# Notebook: Nanobody Mutants Against a FeoC Domain-Containing Protein

The target was the HTH-type transcriptional regulator FeoC domain-containing protein from Ignatzschineria, and the binder was a nanobody. Residues are numbered sequentially along each chain as shown.

Target sequence: MILIKLKAYVDREKEVPLGRLAHHFQMPEDLIANMMEHWVQKGLIQKQTSQCGQLDASLCGGCTSNCHTMAAPKATQTTVIYQAVEK

Starting nanobody sequence: EVQLLESGGGLVQPGGSLRLSCAASGRISGIEDMAWFRQAPGKERELVSEIDEDGDAYYADSVKGRFTISRDNSKNTLYLQMNSLKPEDTAVYYCNADIDVSGRTTYYWGQGTLVTVSS

In silico complex, binder last:
């Protein structure tokens, strides 16, 4: 089953960006993200989104080591990462 | 060439039923996962149901108890029995299968069949 294969892949790799999942399964990112919501809603996979490089340094306060106050690109970058839930 | 061909779509009233079929043809060594996806107008494609080669099935919460997936491995055919249909079920339904061709498995897609639930 596709859902089980997705979970098994993330459990094995521990931390997987959405793009790597989509490439491995040869499916569009949007479709993979939709299926991954099954596991996220059950609390069996953790989804993280990262936004760094924004204009407002206060929004980067949670991104401690990688947030620069100057010379950062103005582009907002959103990255989706799936992490295995250790139990 | 390997092809997936959907059939059984159409117009149905709310509360009605439809049965979709998807026949796989071509030089096929085997079929692992089979699934139904759907895409409503203006929305992204979503997983409806899937079934593995052992007959174990999954259903999205929105269709659970109303839809039944099955497969006939002797005919390489996937089915979706859709009961108690709602306007929200209106979408193009796509067949998807992980098909072994000469020792390599790849996901194949059908062209889709339109299901419209409207009074």
């Amino acid at each position: 089953m596709i859902l089980i294969k997705l979970k098994a892949y993330v459990d094995r790799e521990k931390e997987v960006p959405l793009g790597r999942l989509a490439h491995h399964f040869q499916m569009p990112e949007d479709l993979i993200a939709n299926m991954m919501e099954h596991w996220v809603q059950k609390g069996l996979i953790q989804k993280q989104t990262s936004q760094c490089g924004q204009l407002d340094a206060s929004l980067c306060g949670g991104c401690t080591s990688n947030c620069h106050t100057m010379a950062a690109p103005k582009a907002t970058q959103t990255t989706v990462i799936y992490q295995a839930v250790e139990k | 060439e390997v092809q997936l061909l959907e059939s059984g779509g159409g117009l149905v009233q709310p509360g009605g039923s439809l049965r979709l079929s998807c026949a796989a043809s071509g030089r096929i060594s085997g079929i692992e996962d089979m699934a139904w996806f759907r895409q409503a107008p203006g929305k992204e494609r979503e997983l409806v149901s899937e079934i593995d080669e052992d007959g174990d099935a999954y259903y999205a919460d929105s269709v659970k108890g109303r839809f039944t997936i099955s497969r006939d491995n002797s005919k390489n055919t996937l089915y979706l029995q859709m009961n108690s249909l709602k306007p929200e079920d209106t979408a193009v339904y796509y067949c998807n299968a992980d098909i072994d061709v000469s020792g390599r498995t790849t996901y194949y897609w059908g062209q889709g069949t339109l299901v419209t639930v409207s009074s």

Every structure and every binding outcome below was computed by a structure prediction model; nothing was measured at the bench.

## D33V, Y58D, Y107R

The first mutant changed three binder loops. In CDR1, D33 made a salt bridge with the target's K5, and its side chain hydrogen-bonded to the backbone of M1 while resting against M1 and I2. In CDR2, Y58 lay against the target's M1, L3 and H38. In CDR3, Y107 covered I2 and M27. The replacements put a small nonpolar residue at 33, an acid at 58 and a base at 107.

Carrying all three, the binder was predicted to form a far weaker interaction with the target than the starting design did, so the start remained the working design. The model gave no reliable placement for the mutant, so its new contacts could not be read. Valine cannot form the salt bridge that D33 made with K5, which may have contributed, but the three effects could not be separated.

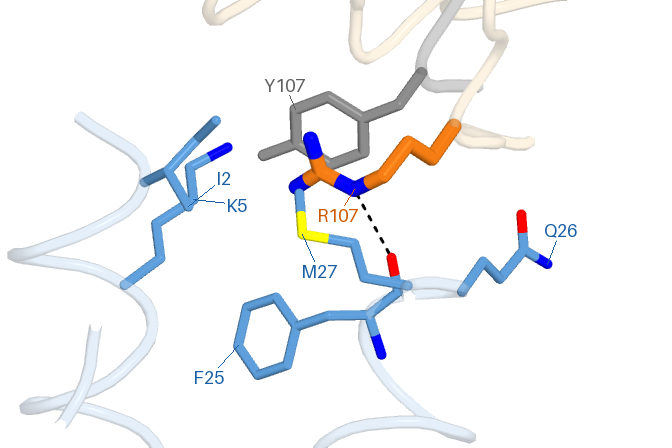
Close-up of Y107R with the target's I2, K5, F25, Q26 and M27; the old side chain is gray, the new one orange and the target's residues blue. Dashes in these pictures mark polar contacts in a single prediction; the text follows the consensus of the predictions, so the two can differ.

## D33F

This mutant changed D33 alone. The aspartate still had its salt bridge with the target's K5, its hydrogen bond to the backbone of M1 and its packing on M1 and I2. Phenylalanine is larger, aromatic and uncharged.

With D33F, the binder was probably a weaker one than the working design, by a plain margin in the prediction. The replacement was not kept. Again the predicted pose was too uncertain to show what F33 touched. The likely reason is the loss of the negative charge facing K5, which an aromatic ring does not replace.

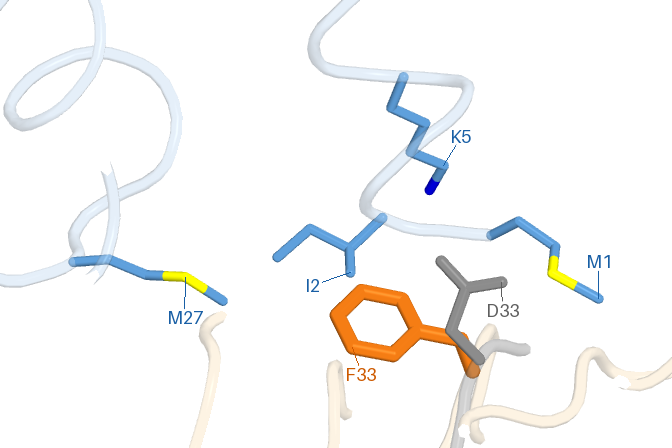
Close-up of D33F with the target's M1, I2, K5 and M27.

## D56M

D56 sits in CDR2, at the rim of the interface, where it only grazed the target's M1. The replacement exchanged a short acid for a longer, flexible, nonpolar side chain.

D56M appeared to be neutral for predicted binding, and the working design stayed as it was. M56 made the same marginal contact with M1 as the aspartate had. With so little contact before or after, a small effect is unsurprising.

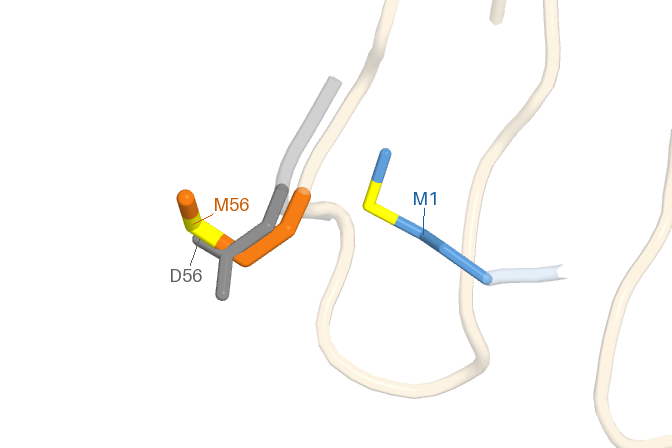
Close-up of D56M with the target's M1.

## A57F

A57, the next residue along CDR2, also had only a slight contact with the target's M1. The replacement put a large aromatic ring where there had been a single methyl group.

My guess, from the prediction, was that A57F strengthened binding, and by a plain margin. It was carried forward, so F57 became part of the working design. The contacts do not explain the gain: F57 touched M1 as lightly as A57 had.

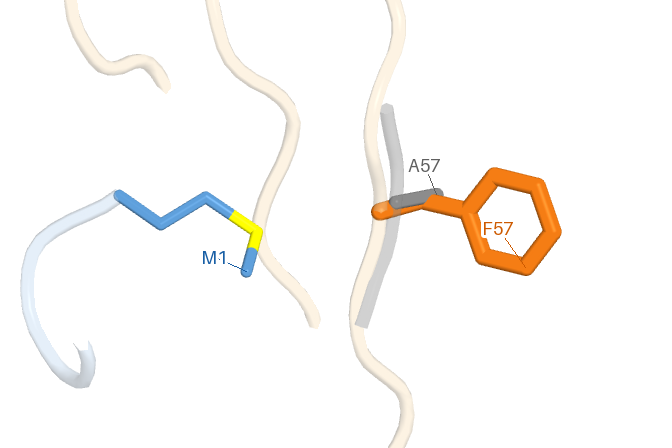
Close-up of A57F with the target's M1.

## D52Q, F57W, Y107L

D52 in CDR2 packed against the target's M1, the new F57 brushed the same residue, and Y107 in CDR3 covered I2 and M27. This mutant made position 52 neutral but still polar, enlarged the ring at 57, and gave 107 a branched nonpolar side chain.

Carrying these three replacements, the binder was predicted to form a far weaker interaction than the working design, which was left unchanged. No trustworthy pose came out for the mutant, so nothing showed which of the three did the harm, or whether they did it together.

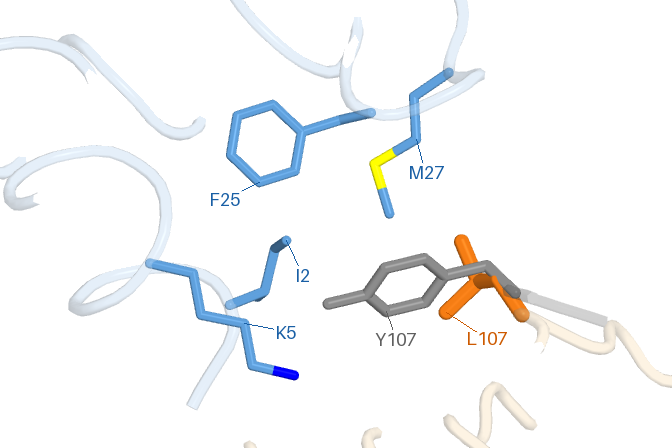
Close-up of Y107L with the target's I2, K5, F25 and M27.

## Y107V

Here Y107 was changed by itself. Its ring lay on the target's I2 and M27, and valine is much smaller, with no ring and no hydroxyl.

The Y107V mutant was probably no different a binder from the working design, according to the prediction, and tyrosine was retained. V107 gave up I2 and M27 and packed on Q26 instead. The new contact may have made up for the lost ones, which would suggest that this spot does not depend on an aromatic ring.

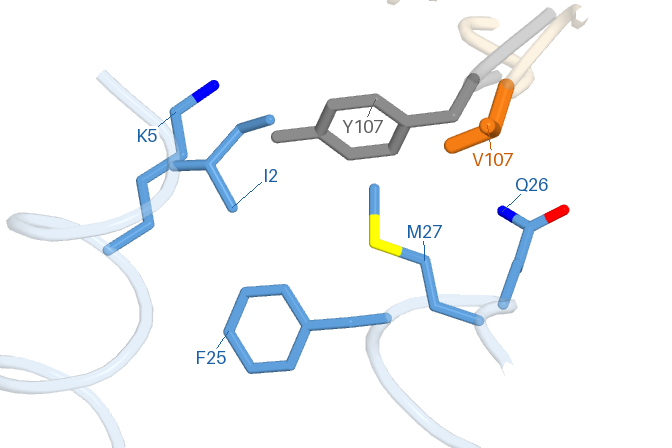
Close-up of Y107V with the target's I2, K5, F25, Q26 and M27.

## E32K, D33Y, E50I

All three positions held acids. E32 and D33, neighbors in CDR1, each made a salt bridge with the target's K5; D33 also packed on M1, I2 and K5 and hydrogen-bonded to the backbone of M1. E50 in CDR2 packed on M1 and I2, and its side chain hydrogen-bonded to the backbone of I2 and L3. The replacements were a base, an aromatic residue and a nonpolar residue.

Together they appeared to compromise predicted binding severely, and none was kept. The mutant's pose was not reliable enough to read contacts from. Removing both acids that paired with K5, and adding a lysine of like charge, probably worked against the complex, though the share due to E50I is unknown.

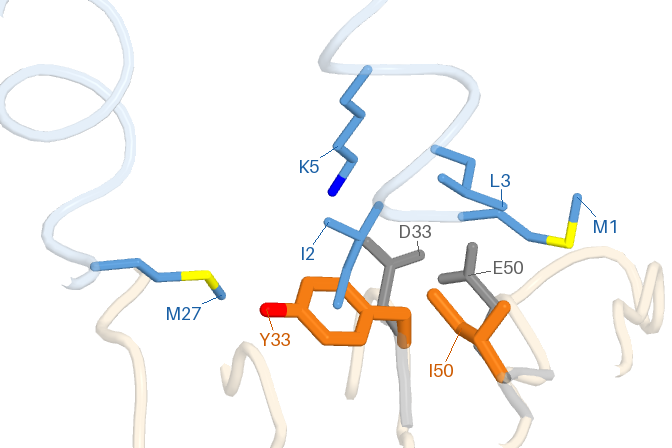
Close-up of D33Y and E50I, laid onto the earlier design's pose, with the target's M1, I2, L3, K5 and M27.

## D100E

D100 lies in CDR3 and had no lasting contact with the target. Glutamate keeps the negative charge and is one carbon longer.

My guess was that D100E left binding unchanged, since the prediction put the mutant level with the working design. The aspartate stayed. E100 made no lasting contact either, which fits the lack of effect.

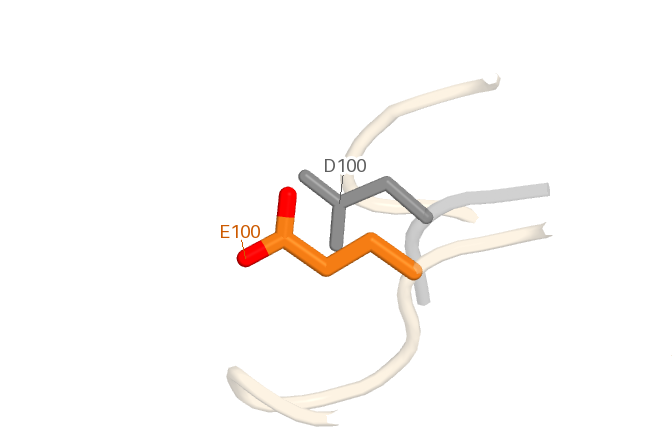
Close-up of D100E, with no target residue close enough to be drawn.

## E32Q, D33F, D98E

This mutant addressed the three binder acids that paired with the target's K5: E32 and D33 in CDR1 and D98 in CDR3. D33 also had its contacts with M1 and I2. Positions 32 and 33 became uncharged, while 98 kept its charge on a longer side chain.

Carrying the three replacements, the binder was predicted to form a much weaker interaction than the working design, which was not altered. This time the contacts were readable. Q32 held nothing steadily, F33 packed on M1, I2 and K5, and E98 kept its salt bridge and also packed on K5. Elsewhere, the binder's F37 lost I2, and Y107 lost both I2 and M27. Two of the three charge pairs with K5 were gone, and the packing of F33 apparently did not compensate.

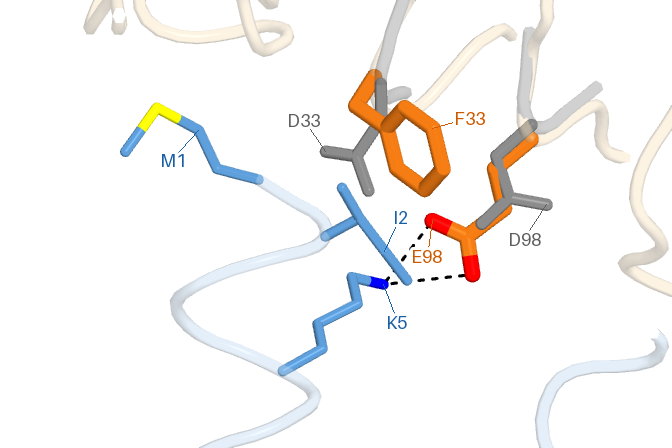
Close-up of D33F and D98E with the target's M1, I2 and K5.

## D56F, D98Q, T105L

D56 grazed the target's M1, D98 made a salt bridge with K5, and T105 in CDR3 had no steady contact. The replacements were an aromatic ring, a neutral amide and a nonpolar side chain.

This mutant was probably a stronger binder than the working design, by a plain predicted margin, and all three replacements were carried forward. F56 still only skimmed M1, Q98 formed a hydrogen bond to K5 in place of the salt bridge, and L105 touched nothing steadily. With E32 and D33 still present to balance the lysine's charge, a polar neutral partner at 98 may have been enough. The source of the gain among the three was not isolated.

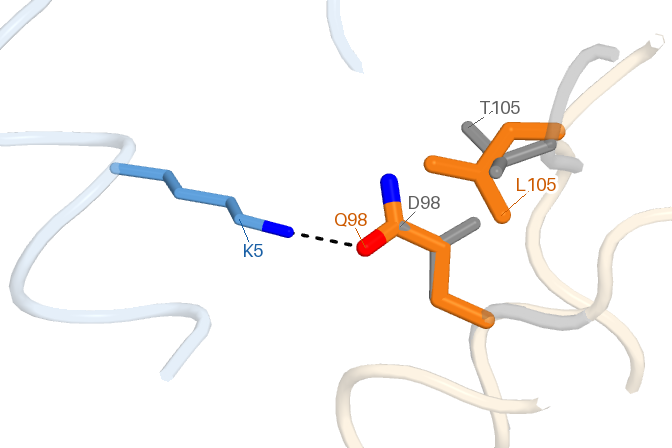
Close-up of D98Q and T105L with the target's K5.

## E50D, F56N, Y107V

E50 packed on the target's M1 and I2, and its side chain hydrogen-bonded to the backbone of I2 and L3. F56 skimmed M1, and Y107 covered I2 and M27. The mutant shortened the acid at 50, put a small polar amide at 56, and brought back the valine already tried at 107.

The combination appeared to boost predicted binding by a plain margin, and all three replacements joined the working design. D50 kept M1 and the hydrogen bond to the backbone of I2, but lost its hold on L3. N56 remained marginal. V107 packed on Q26 and hydrogen-bonded to it through its own backbone, as L105 now did too. The binder's F37 gained M27, while D33 lost a hydrogen bond to the backbone of I2 and Y58 lost H38. The new backbone bonds to Q26 may have helped, but no single replacement can be credited.

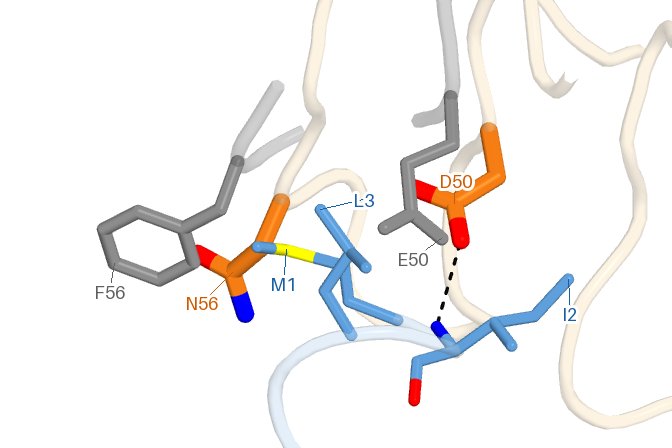
Close-up of E50D and F56N with the target's M1, I2 and L3.

## D33E, D50N, N56H

D33 still bridged to the target's K5, hydrogen-bonded to the backbone of M1 and packed on M1, I2 and K5. D50 packed on M1 and hydrogen-bonded to the backbone of I2, and N56 barely reached M1. The mutant lengthened the acid at 33, removed the charge at 50 and placed an aromatic ring at 56.

My guess was that this set weakened binding, and the predicted loss was large. The working design stood. The model could not place the mutant with any certainty. Since E33 kept its negative charge, its extra length may have been a poor fit, but D50N or N56H could equally be responsible.

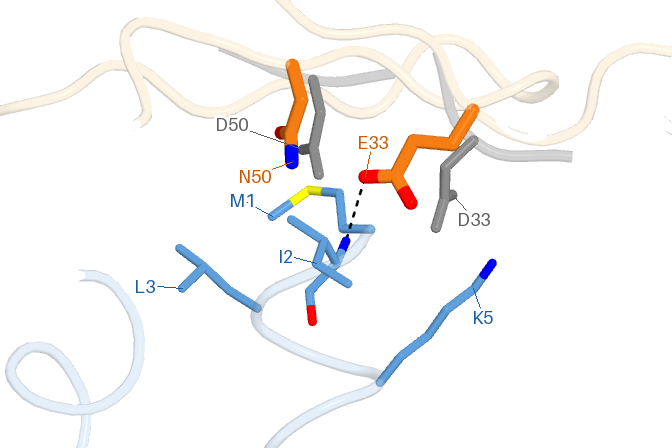
Close-up of D33E and D50N with the target's M1, I2, L3 and K5.

## D52E

D52 packed on the target's M1. This single replacement kept the charge and added one carbon of length.

Carrying D52E, the binder was predicted to form a plainly weaker interaction than the working design, so D52 remained. E52 still packed on M1 and even added a side-chain hydrogen bond to its backbone. D50 gained packing on I2, while D33 lost its packing on K5. The longer acid may have disturbed its neighbors at a cost greater than the added bond was worth.

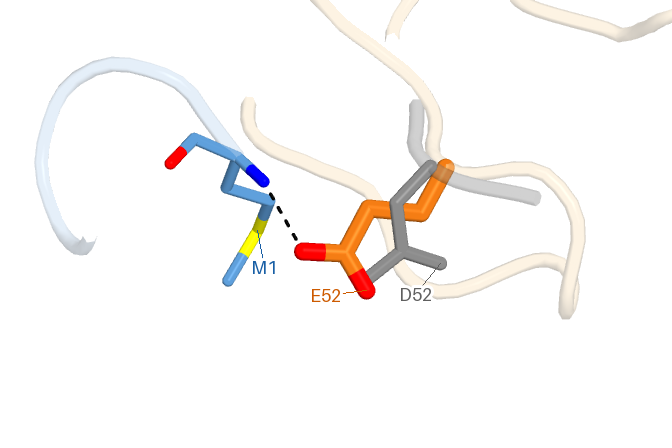
Close-up of D52E with the target's M1.

## E32Y, D52N, V107Y

E32 made a salt bridge with the target's K5, D52 packed on M1, and V107 packed on Q26 with a hydrogen bond from its backbone. The mutant replaced two acids with neutral residues and restored the tyrosine at 107.

It was probably a much weaker binder than the working design, and nothing was carried forward. Y32 had no steady contact, and N52 still packed on M1. Y107 packed on F25 and M27 and kept its backbone bond to Q26; W109 gained M27, but L105 lost its own backbone bond to Q26. The missing charge pair between position 32 and K5 is a likely contributor, alongside two changes that were not tested separately here.

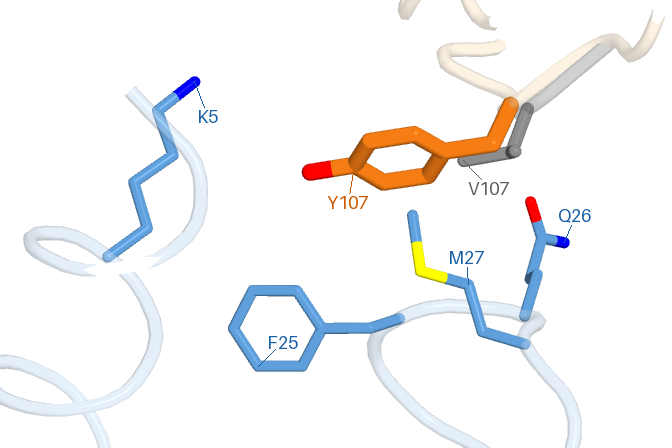
Close-up of V107Y with the target's K5, F25, Q26 and M27.

## D50E, F57A, D100E

D50 packed on the target's M1 and hydrogen-bonded to the backbone of I2, F57 brushed M1, and D100 touched nothing steadily. The first two replacements restored earlier residues; the third had been tried before.

The set appeared to compromise predicted binding by a plain margin, and the working design kept D50, F57 and D100. E50 regained I2 packing and the bond to the backbone of L3, and D33 regained its bond to the backbone of I2 but lost its packing on K5. A57 stayed marginal and E100 made no steady contact. The extra contacts do not explain the loss, though it agrees with the earlier gain from A57F.

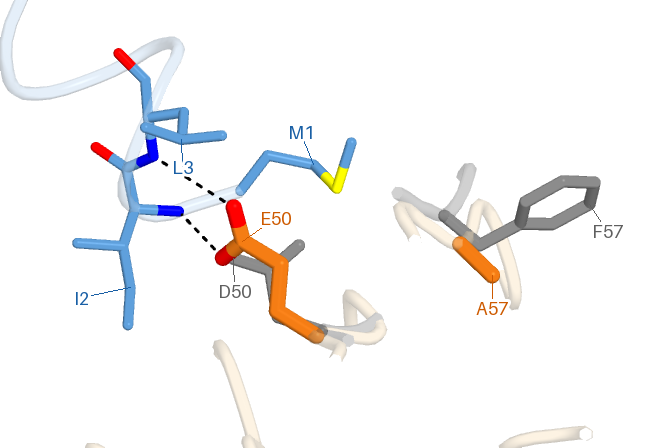
Close-up of D50E and F57A with the target's M1, I2 and L3.

## D33Q, D50V, L105T

D33 held the target's K5 and M1 as before, D50 hydrogen-bonded to the backbone of I2, and L105 hydrogen-bonded to Q26 through its own backbone. The replacements were a neutral amide, a nonpolar side chain and a small polar one.

My guess was that they weakened binding, with a large predicted loss, and all three were dropped. The pose was again too doubtful to interpret. Glutamine cannot make a salt bridge with K5, and valine's side chain cannot hydrogen-bond, so both losses may have counted.

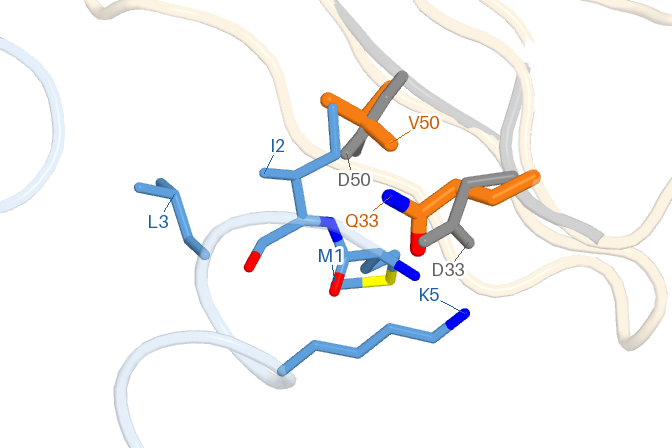
Close-up of D33Q and D50V, laid onto the earlier design's pose, with the target's M1, I2, L3 and K5.

## N96M

N96 in CDR3 had only slight contact with the target's I2 and M27. Methionine is longer and nonpolar, better suited to lying against those two side chains.

Carrying N96M, the binder was predicted to form an interaction that matched that of the working design, and N96 was kept. M96 did pack on I2 and M27. D33 gained a hydrogen bond to the backbone of I2 and D50 gained packing on I2, but D33 lost its packing on K5. These shifts may have offset one another.

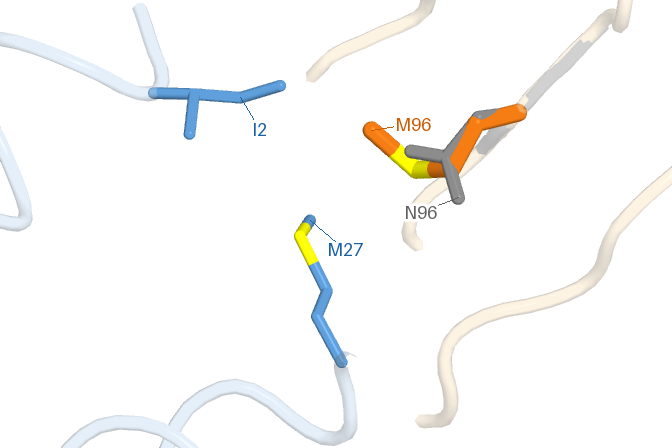
Close-up of N96M with the target's I2 and M27.

## The best design

The best design overall was the mutant that brought in E50D, F56N and Y107V. Relative to the start it carries E50D, D56N, A57F, D98Q, T105L and Y107V, and it was predicted to bind far better.

Final nanobody sequence: EVQLLESGGGLVQPGGSLRLSCAASGRISGIEDMAWFRQAPGKERELVSDIDEDGNFYYADSVKGRFTISRDNSKNTLYLQMNSLKPEDTAVYYCNAQIDVSGRLTVYWGQGTLVTVSS

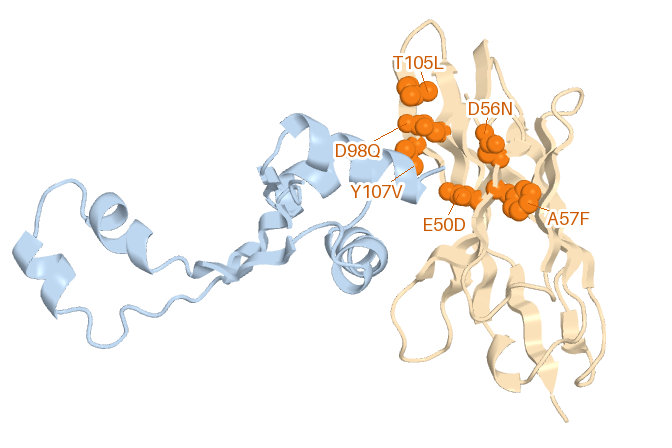
The whole final complex, with the target pale blue, the binder pale orange and the side chains that differ from the start shown as orange spheres.

## What this target wants from a binder

The predictions favor acids in CDR1 facing the target's K5. Aspartate at 33 is the best supported: every replacement there came with a loss, including phenylalanine alone. E32 points the same way, though it was changed only in combinations. At 98, a neutral glutamine that hydrogen-bonds to K5 was acceptable while those two acids remained.

Around M1 and I2, the predictions favor short acids in CDR2. D52 should stay aspartate, since even glutamate cost binding. D50 belonged to the best design, but its advantage over glutamate was never isolated. A large aromatic residue at 57 helped, for reasons the contacts do not show. Position 56 tolerated a change on its own.

Near Q26 and M27, valine at 107 was neutral alone and part of a successful set, so a bulky ring is not required. The binder's F37, L47 and W109 supply nonpolar packing on the target's helices and R45 packs on L31, but none of these four was varied. What to avoid, as the predictions have it, is removing the acids that face K5, placing a positive charge there, or assuming that more contacts mean stronger binding.